Binder substitutions against a DUF4440 domain-containing protein

The target is a DUF4440 domain-containing protein from Pseudomonadota.

Target sequence, possibly a single domain: MQTADTSLLQVLQSLEVELHKPAARSDAGRLDALLHDDFREFGLSGAFYTKVDIMLRLPAEAQHAVVVADRFELRRLGECVVLLTYRSARRLPDGNLDGFARRSSVWEHSSLGWQMSFHQGTPTAPYEPGDGIAAADFGEGDR

Starting minibinder sequence: QHYTGKELFKRYKGLLPFYDKAVELIKEGKSDEEILKILKKEGSNVPRSFLRYIREDVEEENQ

A model of the two together, with the target as the first chain:
């Protein structure tokens, strides 16, 4: 049944989006709870980060841009292991977008809840996000 | 790269006031689980993964 995966997608999308926001990025305990102890990331530049590297980096990043993300898709890799994919960009204070990327995250479930164990961003060509503009296009998100 | 526990606590505005308490609890021989519970009751959400670095700070102080 597709309903269980739809609910899980909504849960994991919510957790992923939480990690994009300044409130979570400056909350050491919340980051620690959402990141697996063996967390690893390849950033857009190809730089490699461990959990502690990311926890030190995220609060220092400029908080002027808002992450906009869409087209989340979920694929179960195992009973307690999920691949979540999406695309993202940064909306700058002047309204322009940059940092267009396709993103993949591996989430693992345990007695500690869902934790992200891997993240990778890959640069991609600019695209038009499916947000904000929905007020003028009530029937659709990003196409 | 080596990070001291104090440097990690300084990075997060809400953690630094709890650094000395965390050191005290480590010196009292409390487990990570006990330390996290005590600090949470006092209003801190100290990351479990940071306690190792505080333990290293304490070890260096004793050398």
């Amino acid at each position: 049944m597709q309903t269980a995966d739809t609910s899980l997608l909504q849960v994991l999308q919510s957790l992923e989006v939480e990690l994009h926001k300044p409130a979570a990025r400056s909350d050491a305990g919340r980051l620690d709870a959402l990141l697996h102890d063996d967390f690893r990331e390849f950033g857009l530049s190809g730089a490699f980060y461990t959990k502690v590297d990311i926890m030190l980096r995220l609060p220092a990043e400029a908080q002027h841009a808002v992450v906009v993300a869409d087209r989340f898709e979920l694929r179960r890799l195992g009973e307690c292991v999920v691949l979540l994919t999406y695309r993202s960009a940064r909306r700058l204070p002047d309204g322009n977008l940059d940092g267009f990327a396709r993103r993949s995250s591996v989430w693992e479930h345990s007695s500690l809840g869902w934790q992200m164990s891997f993240h990778q961003g890959t640069p991609t060509a600019p695209y038009e996000p499916g947000d904000g503009i929905a007020a003028a296009d009530f029937g659709e998100g990003d196409r | 790269q080596h990070y001291t526990g104090k440097e990690l606590f300084k990075r997060y505005k809400g953690l630094l006031p709890f650094y000395d308490k965390a050191v005290e609890l480590i010196k009292e021989g409390k487990s990570d689980e006990e330390i996290l519970k005590i600090l949470k009751k006092e209003g801190s959400n100290v990351p479990r993964s940071f306690l190792r670095y505080i333990r290293e700070d304490v070890e260096e102080e004793n050398q």

All structures and binding outcomes here are computed predictions, and none has been tested by experiment.

Consider changing the binder's proline 47, a loop residue resting against the target's Ala28 and Asp32, to aspartate. Does this raise, lower, or preserve predicted binding? It lowers it, so the starting design remains the current lead. The variant has no reliable placement on the target. Losing the rigid ring may loosen the loop, and Asp32 may also repel the new negative charge.

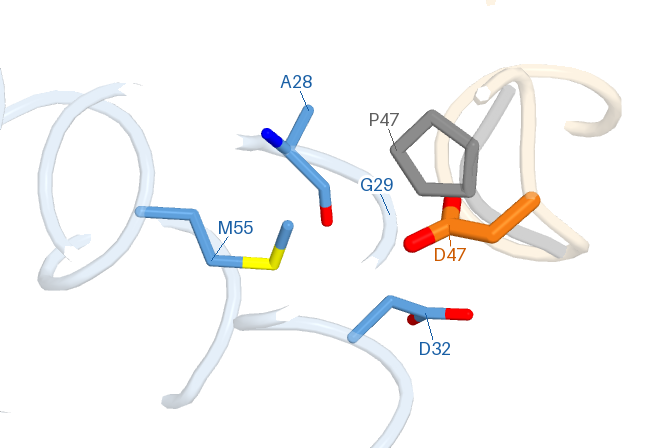
Proline 47 to aspartate, overlaid on the lead's pose, with the old side chain gray, the new one orange, and target Ala28, Gly29, Asp32 and Met55 blue. Each close-up shows one of several predicted models, with close polar atoms joined by dashes; the text follows the consensus of the predictions, so the two can differ.

Leu8, in the binder's first helix, lies against the target's Leu56. If leucine 8 were changed to histidine, would predicted binding suffer? Yes, it would. No dependable complex emerges, perhaps because a polar ring is a poor partner for the target's nonpolar leucine.

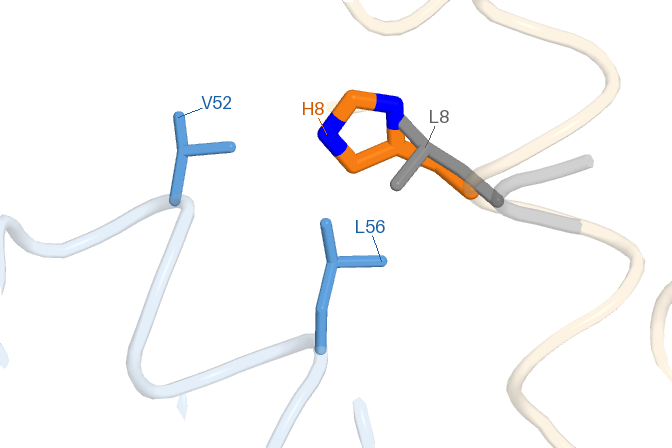
Leucine 8 to histidine, beside target Val52 and Leu56.

The binder's loop residue Leu15 only grazes the target's Ala28. Does leucine 15 to tryptophan improve predicted binding? No, it makes it worse. The binder's position becomes uncertain, which suggests that so large a ring is hard to accommodate at this edge of the interface.

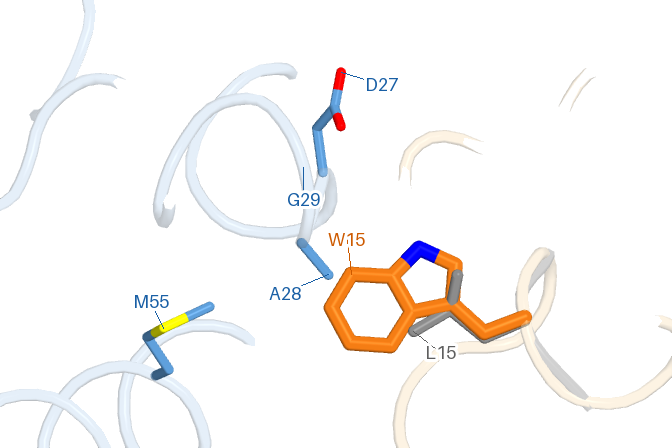
Leucine 15 to tryptophan, overlaid on the lead's pose near target Asp27, Ala28 and Gly29.

Consider tyrosine 12 to leucine. This binder loop tyrosine contacts the target's Ser26, Asp27, Ala28, Met55 and Pro59, and hydrogen-bonds to the Met55 backbone. Does the substitution raise, lower, or preserve predicted binding? It roughly preserves it, and the lead is unchanged. Leu12 touches only Met55, but the binder adopts a different pose, so the tie does not show that the old contacts are dispensable.

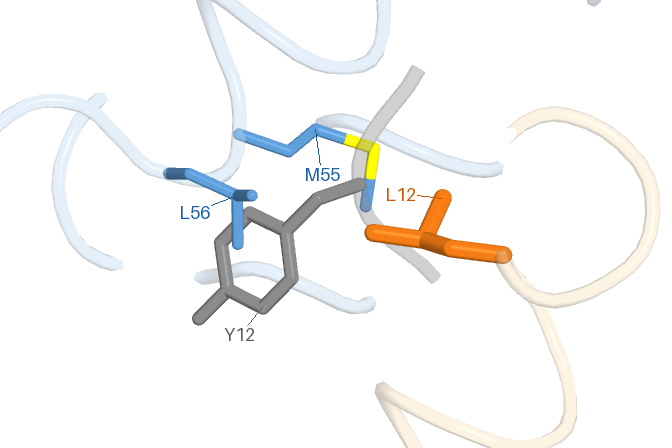
Tyrosine 12 to leucine, with the old binder overlaid on the new pose near target Met55 and Leu56.

If the binder's proline 47, which meets the target's Ala28 and Asp32, became tyrosine, would predicted binding suffer? Yes, it would. The variant finds no convincing pose. Since a neutral aromatic residue fares poorly as well as an acidic one, the loss of proline's compact, rigid shape is a likelier common cause than charge.

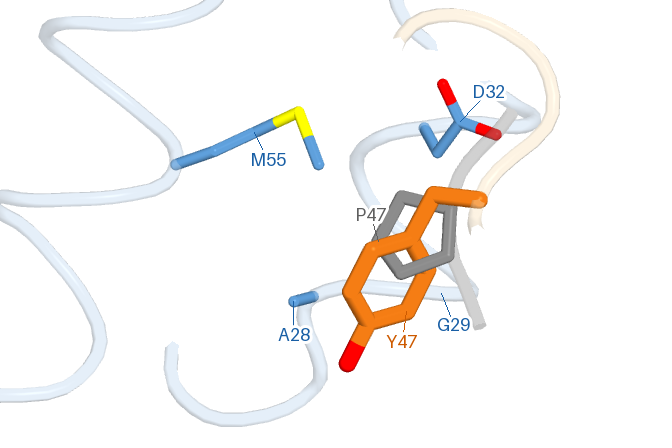
Proline 47 to tyrosine, beside target Ala28, Gly29 and Asp32.

Arg11, in the binder's first helix, leans on the target's Leu56 and hydrogen-bonds to its backbone. Does arginine 11 to lysine improve predicted binding? No, it is roughly neutral, and arginine stays. Lys11 keeps the contact with Leu56 but lacks the hydrogen bond, suggesting that the bond adds little.

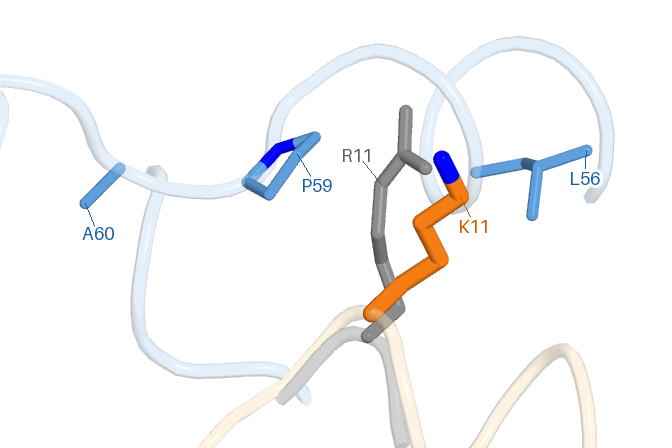
Arginine 11 to lysine, beside target Leu56, Pro59 and Ala60.

Consider changing the binder's leucine 15, in light contact with the target's Ala28, to threonine. Does predicted binding rise, fall, or hold? It holds, and the substitution is not kept. Thr15 makes no lasting target contact. Elsewhere, binder Leu8 reaches target Met55, binder Phe50 reaches target Ala28, and binder Arg52 forms a salt bridge with target Asp37, while binder Tyr3 lets go of target Val52, Asp53 and Leu56. Position 15 seems to tolerate a smaller residue better than a larger one.

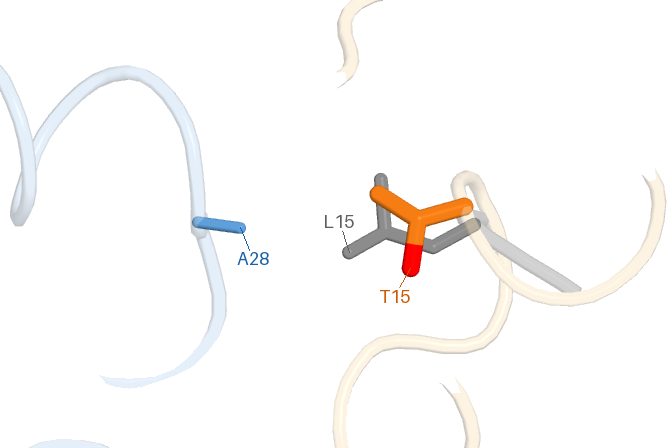
Leucine 15 to threonine, beside target Ala28.

If the binder's proline 47 were changed to lysine, next to its target contacts Ala28 and Asp32, would predicted binding suffer? Yes, it would. No trustworthy pose results, even though lysine could in principle pair with Asp32. Acidic, aromatic and basic replacements all lose ground, which points to a need for proline's shape or backbone restraint.

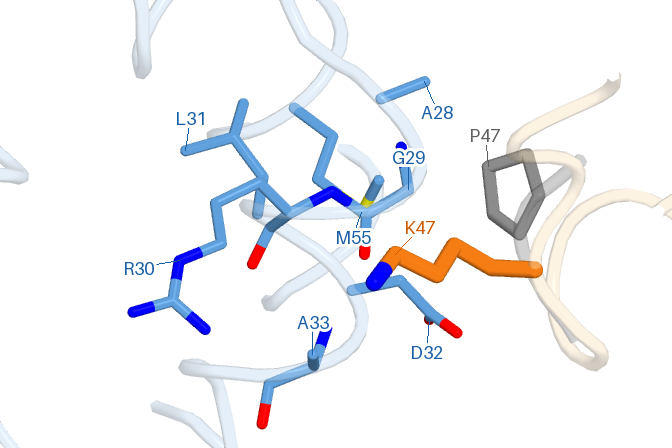
Proline 47 to lysine, overlaid on the lead's pose near target Ala28, Gly29 and Asp32.

Does changing the binder's leucine 8, which rests on the target's Leu56, to glycine improve predicted binding? No, it makes it worse. The complex is poorly defined. Like histidine, glycine gives up leucine's hydrophobic side chain, the probable shared cause, and its flexibility may also weaken the helix.

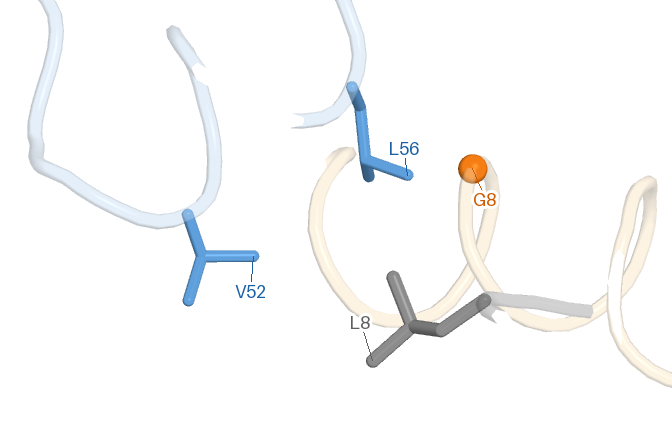
Leucine 8 to glycine, overlaid on the lead's pose near target Val52 and Leu56.

Consider tyrosine 12 to phenylalanine. The binder's tyrosine lies among the target's Ser26, Asp27, Ala28, Met55 and Pro59, with a hydrogen bond to the Met55 backbone. Does removing its hydroxyl raise, lower, or preserve predicted binding? It raises it, and this variant becomes the current lead.

Phe12 loses the hydrogen bond but keeps the other contacts and adds target Leu31. Binder Leu8 gains target Met55 and binder Phe50 gains target Ala28, while binder Tyr3 loses its contacts. A wholly nonpolar ring probably settles better beside the target's Leu31 and Met55.

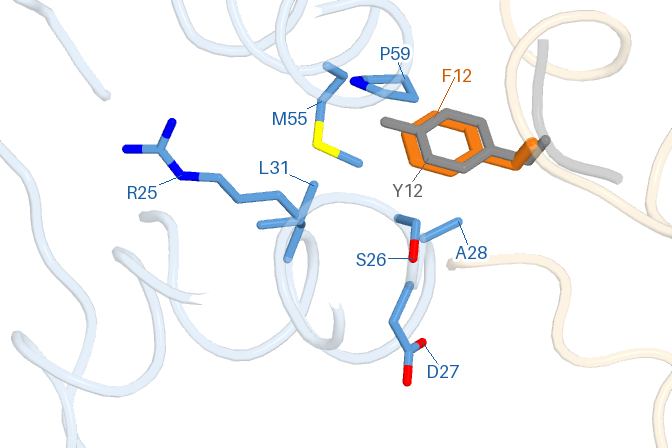
Tyrosine 12 to phenylalanine, among target Ser26, Asp27, Ala28, Leu31, Met55 and Pro59.

Phe50, in the binder's fourth helix, now sits against the target's Ala28 and Met55. If phenylalanine 50 became isoleucine, would predicted binding suffer? Yes, severely. The binder can no longer be placed with confidence. Being hydrophobic is apparently not enough: isoleucine is shorter and branches near the backbone, so it may not fill the ring's space.

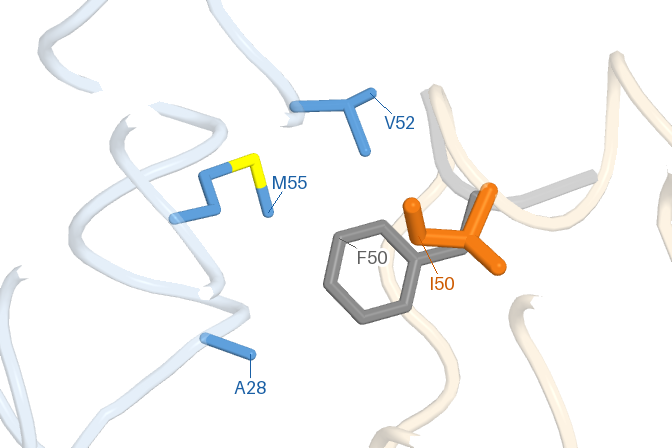
Phenylalanine 50 to isoleucine, beside target Ala28, Val52 and Met55.

Does changing the binder's phenylalanine 50 to leucine, at the same contact with target Ala28 and Met55, improve predicted binding? No, it makes it worse, though less so than isoleucine. Leu50 keeps Ala28 but misses Met55. Binder Leu8, Phe12 and Pro47 lose target Val52, Met55 and Ala28, respectively. New contacts from binder Thr4 to target Val52, and from binder Ser49 and Arg52 to target Asp32, do not compensate. The ring may help seat its neighbors.

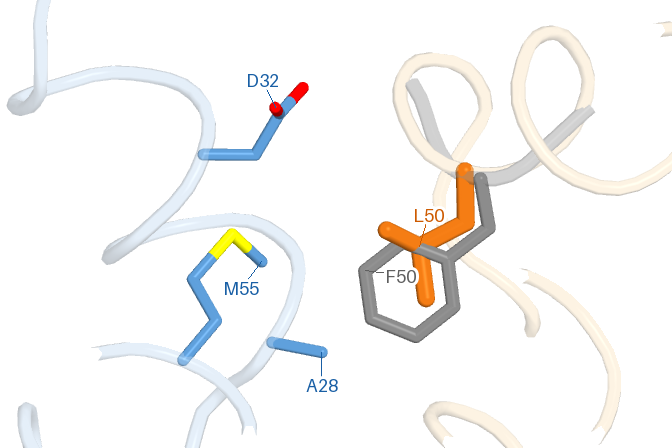
Phenylalanine 50 to leucine, with the old binder overlaid on the new pose near target Ala28, Asp32 and Met55.

Consider phenylalanine 12 to proline, replacing the binder ring that touches target Ser26, Asp27, Ala28, Leu31, Met55 and Pro59. Does predicted binding rise, fall, or hold? It falls sharply. No credible pose remains. Proline lacks the reach of phenylalanine, tyrosine or even leucine, and it may also distort the loop.

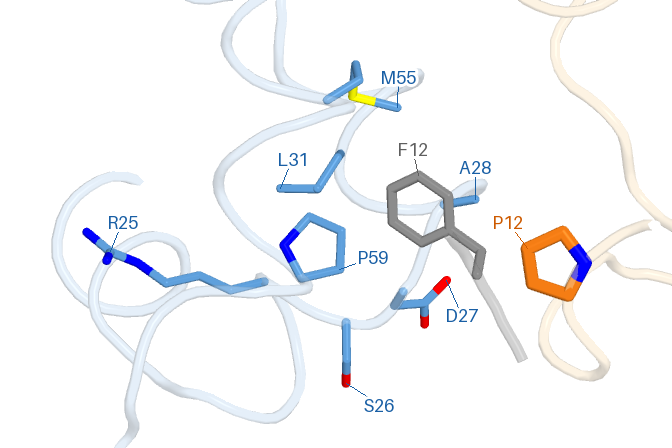
Phenylalanine 12 to proline, overlaid on the lead's pose near target Ala28, Leu31, Met55 and Pro59.

Tyr53, in the binder's fourth helix, presses against the target's Val52. If tyrosine 53 were changed to valine, would predicted binding suffer? No, it would actually improve, and this variant, which retains Phe12, becomes the current lead. Val53 only brushes Val52, and binder Leu8 loses its own contact with that residue. The contacts do not explain the gain.

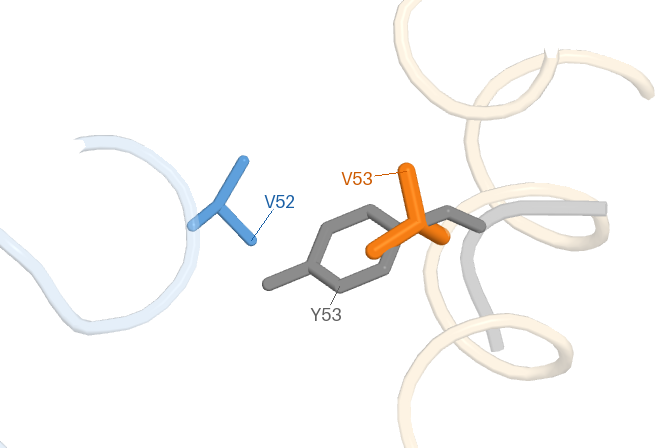
Tyrosine 53 to valine, beside target Val52.

The backbone of Arg48, in the same binder helix, hydrogen-bonds to the target's Asp32. Does arginine 48 to lysine improve predicted binding? No, it is roughly neutral, so arginine stays. Lys48 makes only glancing contact with Asp32. Keeping a positive charge near this acidic residue may be sufficient.

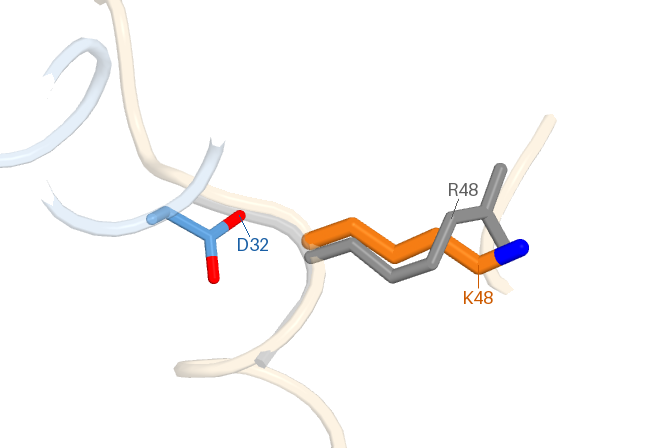
Arginine 48 to lysine, beside target Asp32.

Consider changing the binder's serine 49, which hydrogen-bonds to the target's Asp32 from the fourth helix, to tyrosine. Does this raise, lower, or preserve predicted binding? It raises it, and Tyr49 joins Phe12 and Val53 in the current lead.

Tyr49 holds Asp32 through a backbone hydrogen bond, lies against the target's Asp37, Lys51, Val52 and Met55, and hydrogen-bonds to the Val52 backbone. Binder Leu8 regains target Val52, binder Pro47 adds target Gly29, and binder Arg48 forms a salt bridge with target Asp32. The large ring likely covers surface that serine cannot reach, while its hydroxyl finds a polar partner.

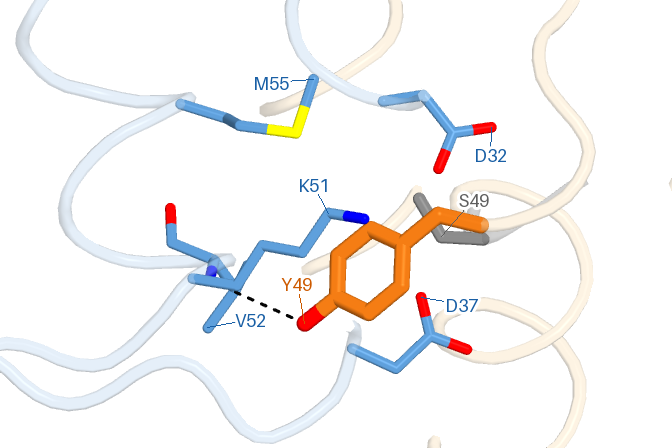
Serine 49 to tyrosine, among target Asp32, Asp37, Lys51, Val52 and Met55.

If the binder's phenylalanine 50, still against the target's Ala28 and Met55, became tyrosine, would predicted binding suffer? Yes, greatly. The variant has no well-defined pose. The added hydroxyl probably lacks room or a hydrogen-bond partner. Together with the isoleucine and leucine results, this suggests a nonpolar site closely fitted to phenylalanine.

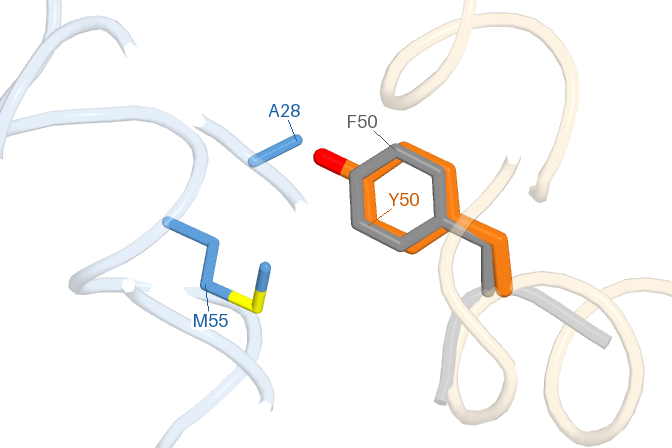
Phenylalanine 50 to tyrosine, beside target Ala28 and Met55.

Glu7, in the binder's first helix, just skims the target's Leu56. Does glutamate 7 to lysine improve predicted binding? No, it is roughly neutral, and glutamate stays. Lys7 touches Leu56 just as lightly, so this position is probably too peripheral for its charge to matter.

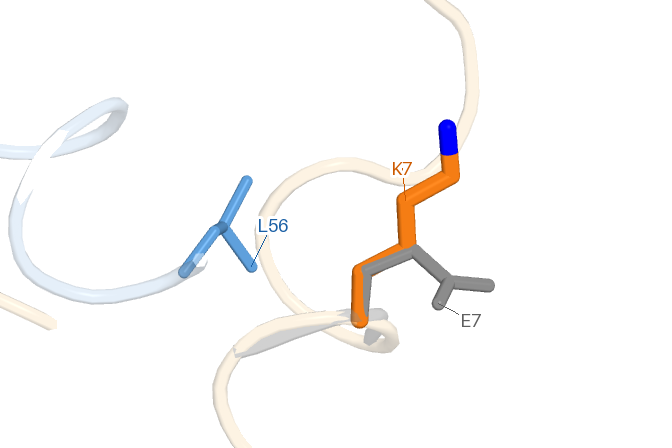
Glutamate 7 to lysine, beside target Leu56.

The best design overall combines tyrosine 12 to phenylalanine, serine 49 to tyrosine and tyrosine 53 to valine. Its predicted binding is far better than the starting design's, and its interface is modelled with confidence.

Final sequence: QHYTGKELFKRFKGLLPFYDKAVELIKEGKSDEEILKILKKEGSNVPRYFLRVIREDVEEENQ

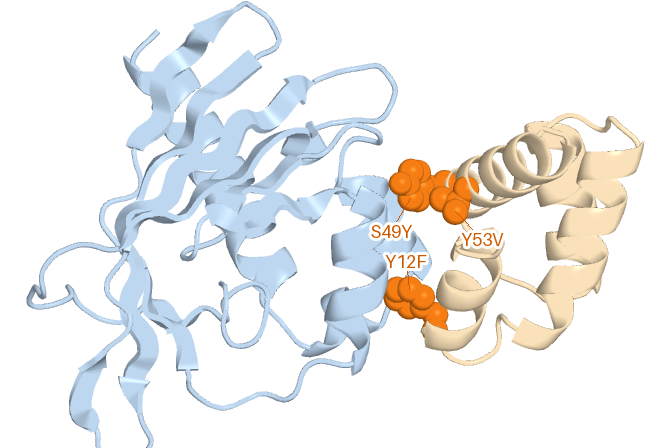
The whole final complex, with the target pale blue, the binder pale orange, and side chains that differ from the start as orange spheres.

The predictions favor a binder that covers the target's nonpolar Ala28, Leu31, Val52, Met55 and Leu56 with closely fitting side chains. On the binder, that means leucine at position 8, phenylalanine at 12 and 50, proline at 47 and tyrosine at 49. The value of an aromatic hydroxyl depends on the site: tyrosine does well at 49, where it reaches the target's backbone, yet trails phenylalanine at 12 despite a hydrogen bond and is strongly disfavored at 50. Valine is preferred to tyrosine at 53, for unclear reasons.

Beside this core, the final model pairs binder Arg48 with target Asp32 and Asp37, although it also lies near the like charge of target Lys51. Binder Arg52 pairs with target Asp37 and Asp38. Positive side chains appear to suit this acidic edge, but no variant isolates the value of these salt bridges. Binder Arg11 contacts target Leu56, and lysine serves about as well there.

The predictions disfavor replacing the binder's Pro47 or Phe50, and they disfavor histidine or glycine at 8, proline at 12 and the bulk of tryptophan at 15.